# A nanobody against a plasmid stabilisation system protein, swap by swap

Our target was a plasmid stabilisation system protein from Lachnospiraceae; the chain shown may be only one of its domains.

Target sequence: MTYNLIITETANNALDEIVYYIINKLKNPLAAIDFLNEVQSKYENVCVNPEMYEYVRDQRLAEKGYRKIPVDNYVIFYLVNDEKKEIEIHDVFYCRENYGRFL

The binder was a nanobody, numbered straight along its chain rather than by an antibody scheme.

Starting binder: QVQLQESGGGLVQAGGSLRLSCVASGRTIGRAIMVWFRQAPGKERKFVAAIIRGEAVYAESVKGRFTISRDNAKNTVHLQMNSLKPEDTAVYYCHSQDIQYLGSYWGKGTQVTVSS

Backbone model:
Amino acid sequence: MTYNLIITETANNALDEIVYYIINKLKNPLAAIDFLNEVQSKYENVCVNPEMYEYVRDQRLAEKGYRKIPVDNYVIFYLVNDEKKEIEIHDVFYCRENYGRFL
Amino acid sequence: QVQLQESGGGLVQAGGSLRLSCVASGRTIGRAIMVWFRQAPGKERKFVAAIIRGEAVYAESVKGRFTISRDNAKNTVHLQMNSLKPEDTAVYYCHSQDIQYLGSYWGKGTQVTVSS
């Protein structure tokens, strides 16, 4: 069974800013395209296998159900809503960022 | 789903100009990276230019000669190609990498031929 993908506005804005940074600051549009292709592939996989990725290391967030999808130097935090059969993408962080204050 | 259709290619003398258009249908290209690639016969597909929001990045070989722009009202991206050289001869492809809906879409391409 394939879950439906729900992306929050926060997560969309985070992806927009990451892509904008790669293209305009790093001058690397091919890397931005590759990043988005990888995100798309990982979203497709998690919708088929909702629990394929690890819980986040922060125990408080893990107890809320947060799991992490690694993509390059970023991690995508998501929740599984089993009642609605939805994958909820909540935010995207740079690795080693203190994401506890944002969730 | 997004469908992309390029137009504006053709045969032109060296030093001439062409304006390519890429019209998107299905959904708006608002959050997409819009990209032009080109492929000469027997060669790999090469990056030409990209635009996200209003900001553009160019391959070194086309800087100062090509301008990418987008018209959100018409859901269209343009590539203005000036001072064309024979080495610009290629099939030019429009590519959309959507952020919000996470799709990767390609047009069928338009031929640009620059004669000496």

Structures and changes in binding alike were computed, and nothing here was measured.

## The site

The nanobody sat mainly on target helices, where greasy residues (V19, I23, L36) lay beside acidic ones (E9, D16, E17). In the starting model, binder R31 in CDR1 paired with target E9, and R53 in CDR2 with E17. Binder I33, I52 and I99, one from each CDR, covered the greasy patch. E55 and V57 in CDR2 reached Y20, N24, I23 and P29, while Q97 and L102 in CDR3 met the stretch from I33 to Y43.

Each variant below changed the best design so far, which I'll call the reference.

## R31→Y, I52→L, E55→Y, I99→Y

This variant was predicted to show weaker binding than the reference, which stayed in place. In CDR1, Y31 lost R31's salt bridge with E9 and hydrogen bond to N13. In CDR3, Y99 gained a hydrogen bond to D16 but gave up L15 and V19. L52 kept its contacts, Y55 nearly lost Y20, and the unchanged R53 let go of E17. A likely factor was charge: tyrosine has none to offer E9.

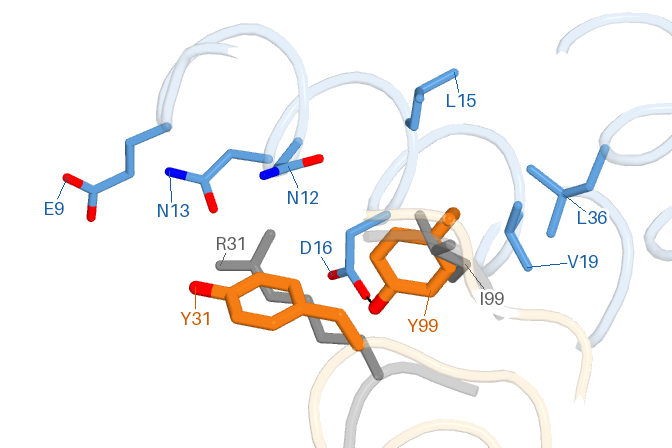
Close-up of R31→Y and I99→Y with target residues E9, N13, D16, V19 and L36; the old side chains are gray, the new ones orange and the target's residues blue. The close-ups each come from a single predicted structure, whose polar contacts are dashed; the text counts only contacts that most of the models share.

## I52→W, S104→H

After these swaps, predicted affinity for the target was lower, and the reference stood. W52, in CDR2, kept I52's packing on V19, Y20 and I23 and added D16. H104, late in CDR3, stayed as marginal as S104 had been. The visible loss was next door, where R53 dropped E17 and Y20. The bulkier tryptophan may have disturbed that arginine.

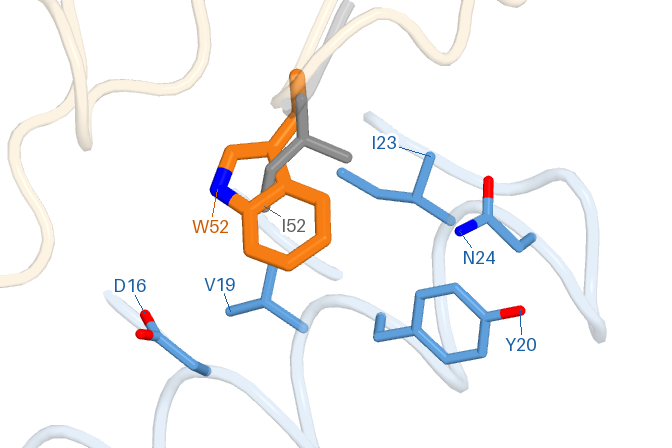
Close-up of I52→W with target residues D16, V19, Y20, I23 and N24.

## R31→K, R53→Y

Given these swaps, the model expected diminished binding, so neither was kept. K31 held neither E9 nor N13, although lysine is also positive. Y53 left E17 and Y20 and rested on D16 instead. The unchanged I33 also lost V19 and I23. Tyrosine's lack of charge probably cost the E17 pairing; charge alone can't explain what happened at 31.

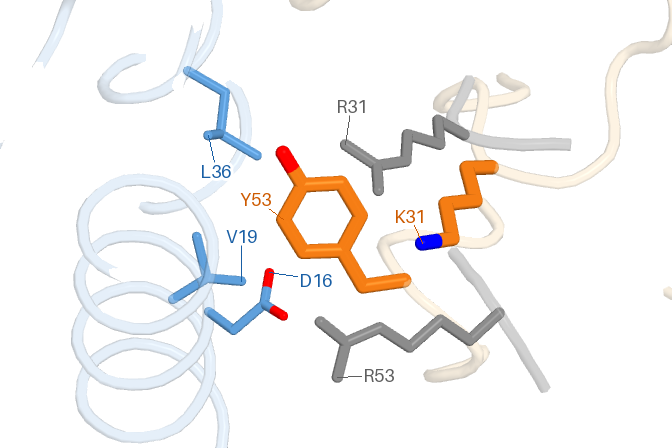
Close-up of R31→K and R53→Y, with the old binder laid onto the new pose and target residues D16, V19 and L36 drawn.

## E55→D, Q100→R

This pair of substitutions was predicted to enhance affinity for the target, and both were carried into a new reference. Q100, in CDR3, had made only slight contact with I7 and N12. R100 packed on N12, hydrogen-bonded to N13 and formed a salt bridge with D16, as a positive side chain plausibly would beside an acid. D55 kept N24 and gained a hydrogen bond to Y20. R31 lost E9 and N13 along the way, and the two swaps' shares can't be separated.

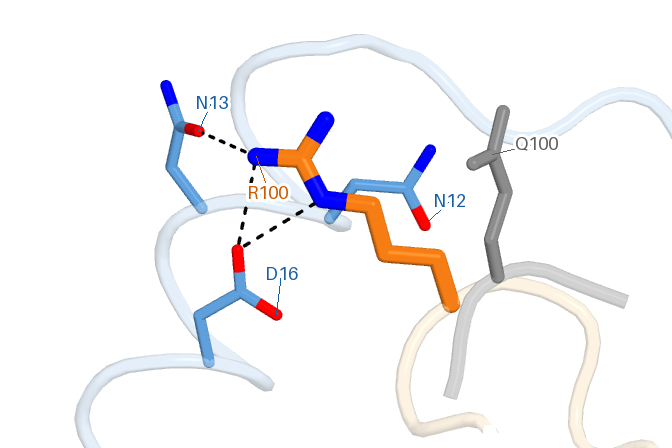
Close-up of Q100→R with target residues N12, N13 and D16.

## H95→I, I99→T

Following these swaps, the target was predicted to be bound worse than by the reference, which remained. H95, at the start of CDR3, had only brushed I33, and I95 found nothing lasting. T99 kept L15 and gained a hydrogen bond to D16, but lost V19 and L36. Threonine is smaller and more polar than isoleucine, which probably suited that greasy patch less well.

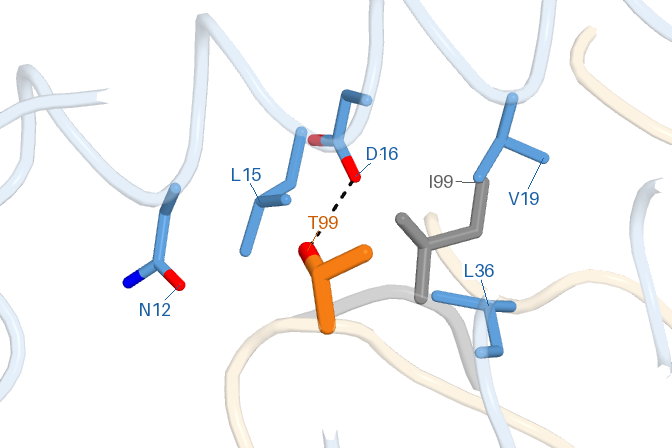
Close-up of I99→T with target residues N12, L15, D16, V19 and L36.

## A32→N, D55→E, Q97→Y, G103→A

Under these swaps, predicted affinity went down by a large margin, and the reference held. Y97, in CDR3, kept L36 and hydrogen-bonded to its backbone, but lost I33. E55 packed on Y20 and N24 without D55's hydrogen bond. Positions 32 and 103 had no lasting contact before or after. Elsewhere R100 lost N12, while F37 gained I33. These modest changes don't account for so steep a drop.

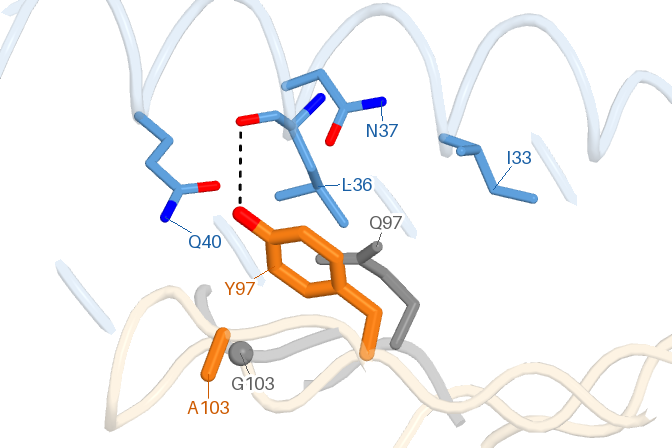
Close-up of Q97→Y and G103→A with target residues I33, L36, N37 and Q40.

## V57→A, L102→F

This variant was expected to show weaker binding than the reference, and neither swap was kept. A57, in CDR2, held P29 but lost I23 and K27. F102, in CDR3, kept Q40 and Y43 while trading L36 for V39. Alanine's shorter side chain likely explains the lost reach at 57; how much the phenylalanine mattered is unclear.

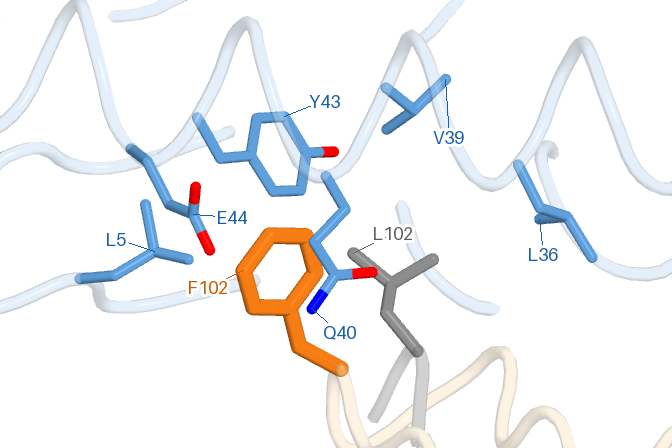
Close-up of L102→F with target residues L36, V39, Q40 and Y43.

## I33→E, I99→F

After these swaps, predicted affinity was far lower, and the reference stayed. The model gave no trustworthy placement, so only the old contacts can guide us. I33 had packed on V19 and I23, and I99 on L15, V19 and L36. Glutamate would have put a charge against greasy residues, a plausible source of trouble. What F99 contributed is unknown.

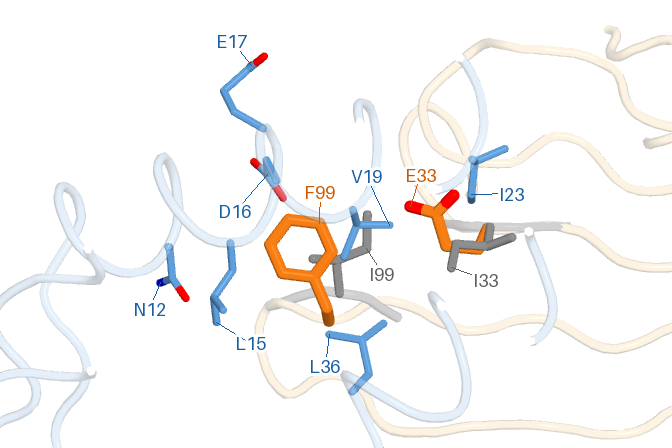
Close-up of I33→E and I99→F, with the variant laid onto the earlier design's pose and target residues L15, D16, V19, I23 and L36 among those drawn.

## D98→N, L102→G

Given these swaps, the model expected improved binding, and both entered the new reference. N98, in CDR3, touched L36 as lightly as D98 had. G102 gave up L102's packing on L36, Q40 and Y43, yet the neighbouring Y101 gained L5, I7 and Q40. Glycine, with no side chain, may have left the tyrosine room. The contacts suggest that reading, but don't isolate it from the swap at 98.

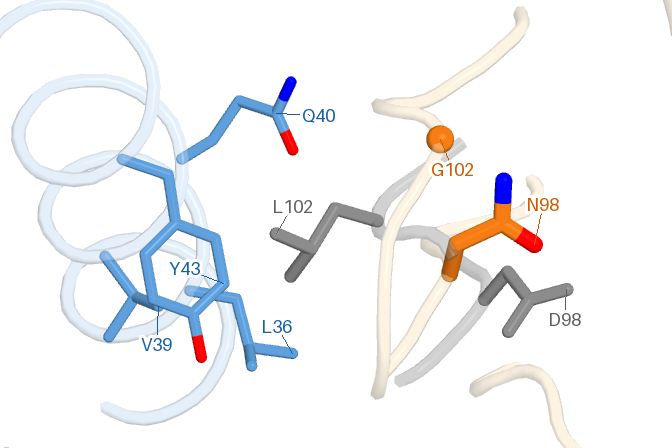
Close-up of D98→N and L102→G with target residues L36, V39, Q40 and Y43.

## R53→F, R100→E, Y101→F, G103→N

This set of substitutions was predicted to reduce affinity for the target greatly, so none was kept. No reliable pose emerged. In the reference, R53 bridged to E17, R100 bridged to both E9 and D16, and Y101 packed on L5, I7, Q40 and Y43. G103 had hardly met Q40. Glutamate at 100 would face two acids with a negative charge, so repulsion is a reasonable suspect.

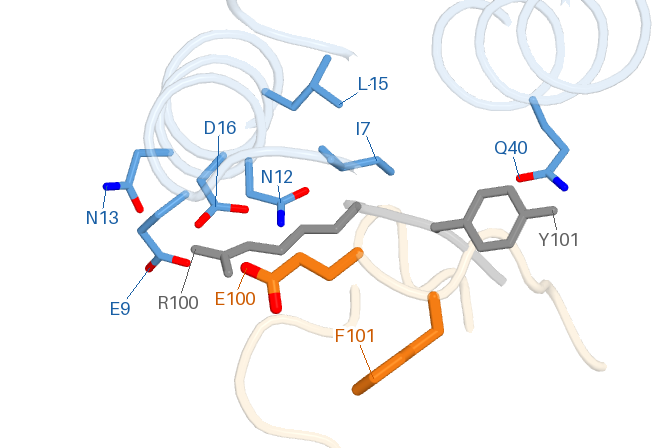
Close-up of R100→E and Y101→F, with the variant laid onto the earlier design's pose and target residues I7, E9, N13, D16 and Q40 among those drawn.

## V57→A, Y101→H

Following these swaps, the target was predicted to be bound far worse than by the reference, which stood. A57 kept only faint contact with I23 and P29. H101 still packed on L5 and I7 and hydrogen-bonded to Q40, but lost Y43. Both new side chains are smaller, which may have thinned the packing; their separate effects can't be told apart.

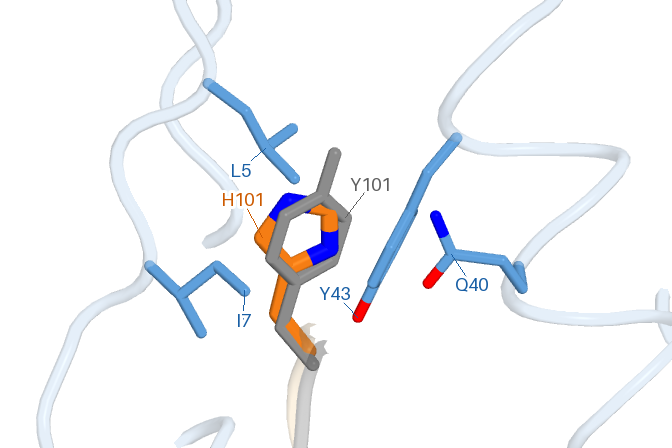
Close-up of Y101→H with target residues L5, I7, Q40 and Y43.

## D55→E, Q97→L

Under these swaps, predicted affinity went down sharply, and the reference remained. E55 lost Y20 and only grazed N24. L97 kept L36 and added N37, but lost I33. R31 also lost its bridge to D16, and I33 its packing on V19 and I23. Against that, V35 and F47 gained I33, and H95 a hydrogen bond to N37. With losses and gains so mixed, the contacts don't settle the cause.

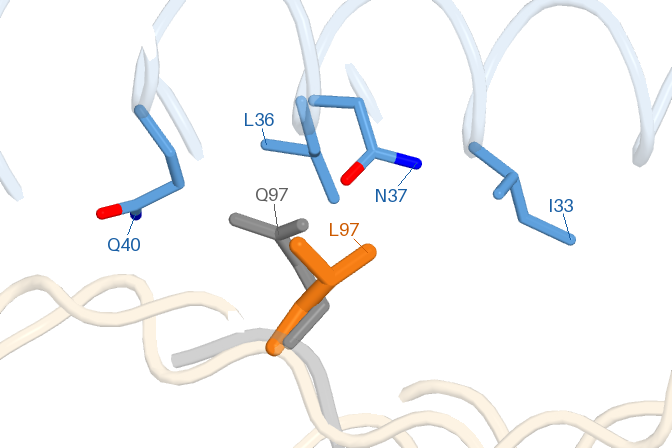
Close-up of Q97→L, with the old binder laid onto the new pose and target residues I33, L36, N37 and Q40 drawn.

## D55→F, I99→L

This variant was predicted to show far weaker binding than the reference, and neither swap was kept. Its pose couldn't be trusted. D55 had packed on Y20 and hydrogen-bonded to it; phenylalanine's side chain can't make that hydrogen bond, a possible part of the loss. I99 had covered L15, D16, V19 and L36. Leucine is similarly greasy, so its effect is hard to judge.

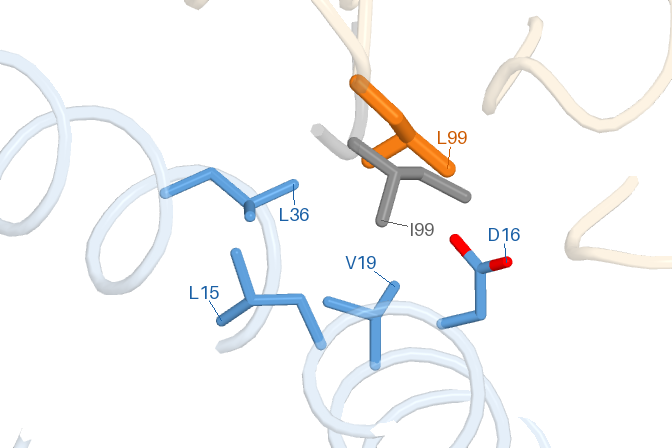
Close-up of I99→L, with the variant laid onto the earlier design's pose and target residues L15, D16, V19 and L36 drawn.

## R31→Y, I33→H, V57→I, R100→K

After these swaps, predicted affinity was far lower, so the reference stayed. Again there was no dependable pose. The reference had R31 bridged to D16, I33 on V19 and I23, V57 on I23 and P29, and R100 bridged to E9 and D16. Y31 removed a positive charge and H33 put a more polar group on a greasy patch, either of which may have hurt. K100 kept its charge, so charge loss there isn't the answer.

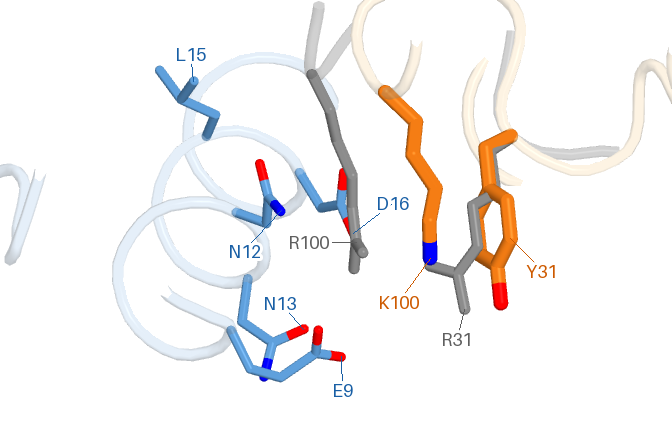
Close-up of R31→Y and R100→K, with the variant laid onto the earlier design's pose and target residues E9, N12, N13, L15 and D16 drawn.

## I33→L, I52→F, D55→E, A56→K

Given these swaps, the model expected improved binding, and all four were carried forward. L33 kept I23 and exchanged V19 for A32. F52 kept V19, Y20 and I23 and added D16. E55 kept Y20, including the hydrogen bond, and added N24. K56 held nothing lasting, and Y101 lost L5 and I7. The larger F52 may have covered more surface, but W52 had made the same contacts in a variant predicted to bind worse, so size alone isn't the rule.

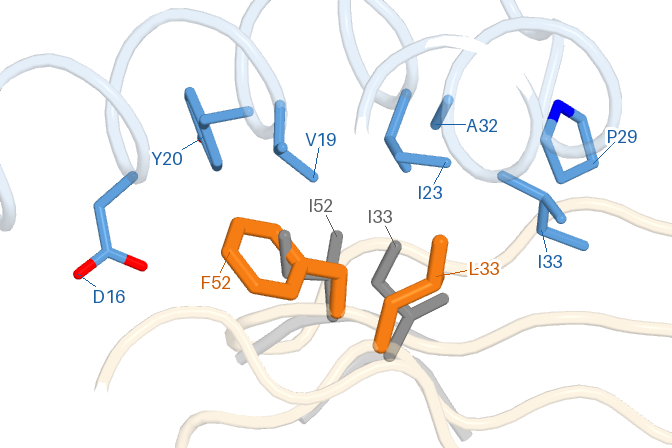
Close-up of I33→L and I52→F with target residues D16, V19, Y20, I23 and A32 among those drawn.

## F52→D, H95→D, I99→L, G102→A

This set of substitutions was predicted to reduce affinity for the target greatly, and the reference stood. The pose was unreliable. F52 had packed on D16, V19, Y20 and I23, and I99 on L15, D16, V19 and L36; H95 and G102 had made only marginal contacts. D52 would bring a negative charge to a largely greasy patch that also holds an acid, a likely handicap.

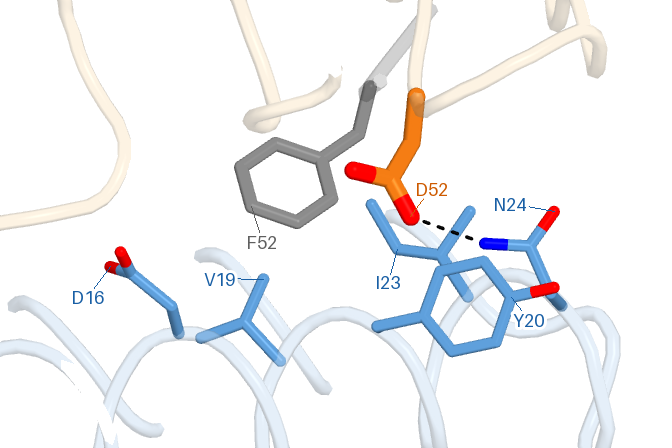
Close-up of F52→D with target residues D16, V19, Y20, I23 and N24.

## A32→S, V57→D, Q97→N, R100→Q

Following these swaps, the target was predicted to be bound far worse than by the reference, which kept its place. Q100 still packed on N12 but lost N13 and both salt bridges, to E9 and D16. D57 kept P29 and lost K27; N97 kept L36 and its N37 hydrogen bond but lost I33. S32, like A32, made no lasting contact. Glutamine is uncharged, which accounts for the missing bridges, though not necessarily the whole drop.

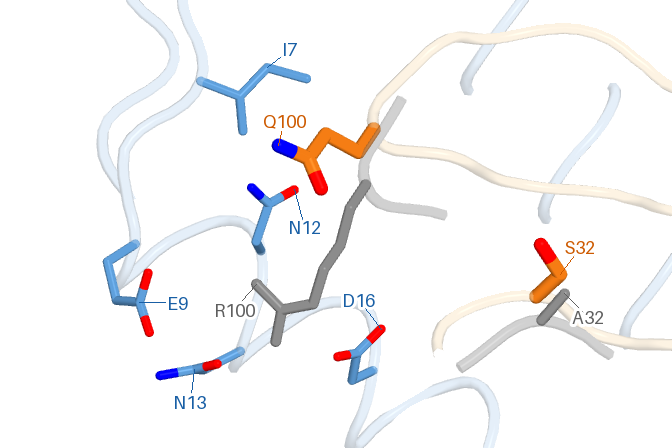
Close-up of A32→S and R100→Q with target residues I7, E9, N12, N13 and D16.

## The best design

The best design was the reference set by I33→L, I52→F, D55→E and A56→K, on top of Q100→R, D98→N and L102→G. Position 55 had returned to its original glutamate. Its predicted binding was far stronger than the starting design's.

Final binder: QVQLQESGGGLVQAGGSLRLSCVASGRTIGRALMVWFRQAPGKERKFVAAIFRGEKVYAESVKGRFTISRDNAKNTVHLQMNSLKPEDTAVYYCHSQNIRYGGSYWGKGTQVTVSS

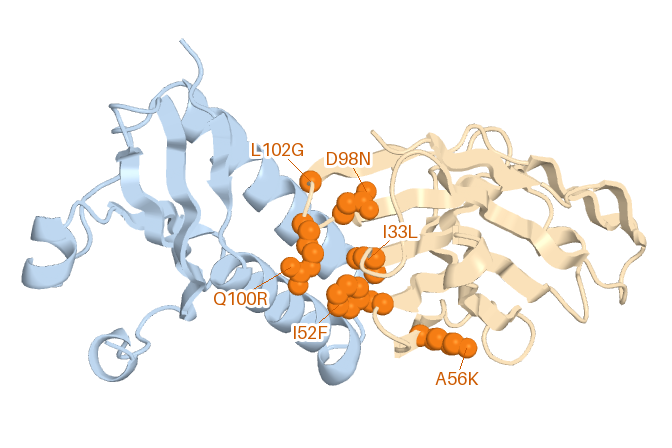
The whole final complex, with the target pale blue, the binder pale orange, and the side chains that differ from the start shown as orange spheres.

## What this target wants from a binder

Every variant combined swaps, so these are leanings, not proofs. The predictions favored arginines facing the acids: R100 toward E9 and D16, R53 toward E17, and R31 toward D16. Lysine did not stand in well at 31 or 100, though always in company with other swaps.

Over V19, I23 and L36, they favored greasy side chains: leucine at 33, phenylalanine at 52 and isoleucine at 99. Every variant that changed I99 lost predicted affinity, even with leucine. Shape seemed to matter as well as greasiness, since the variant with tryptophan at 52 was also predicted to fall short.

At 55, an acid near Y20 and N24 looked best, with aspartate against glutamate unresolved. Valine at 57, glutamine at 97 and tyrosine at 101 are worth keeping, because every variant that altered them fell back in the predictions. Glycine at 102 appeared in the better designs.

What to avoid, on these predictions, is negative charge at 33, 52 or 100, and trimming V57.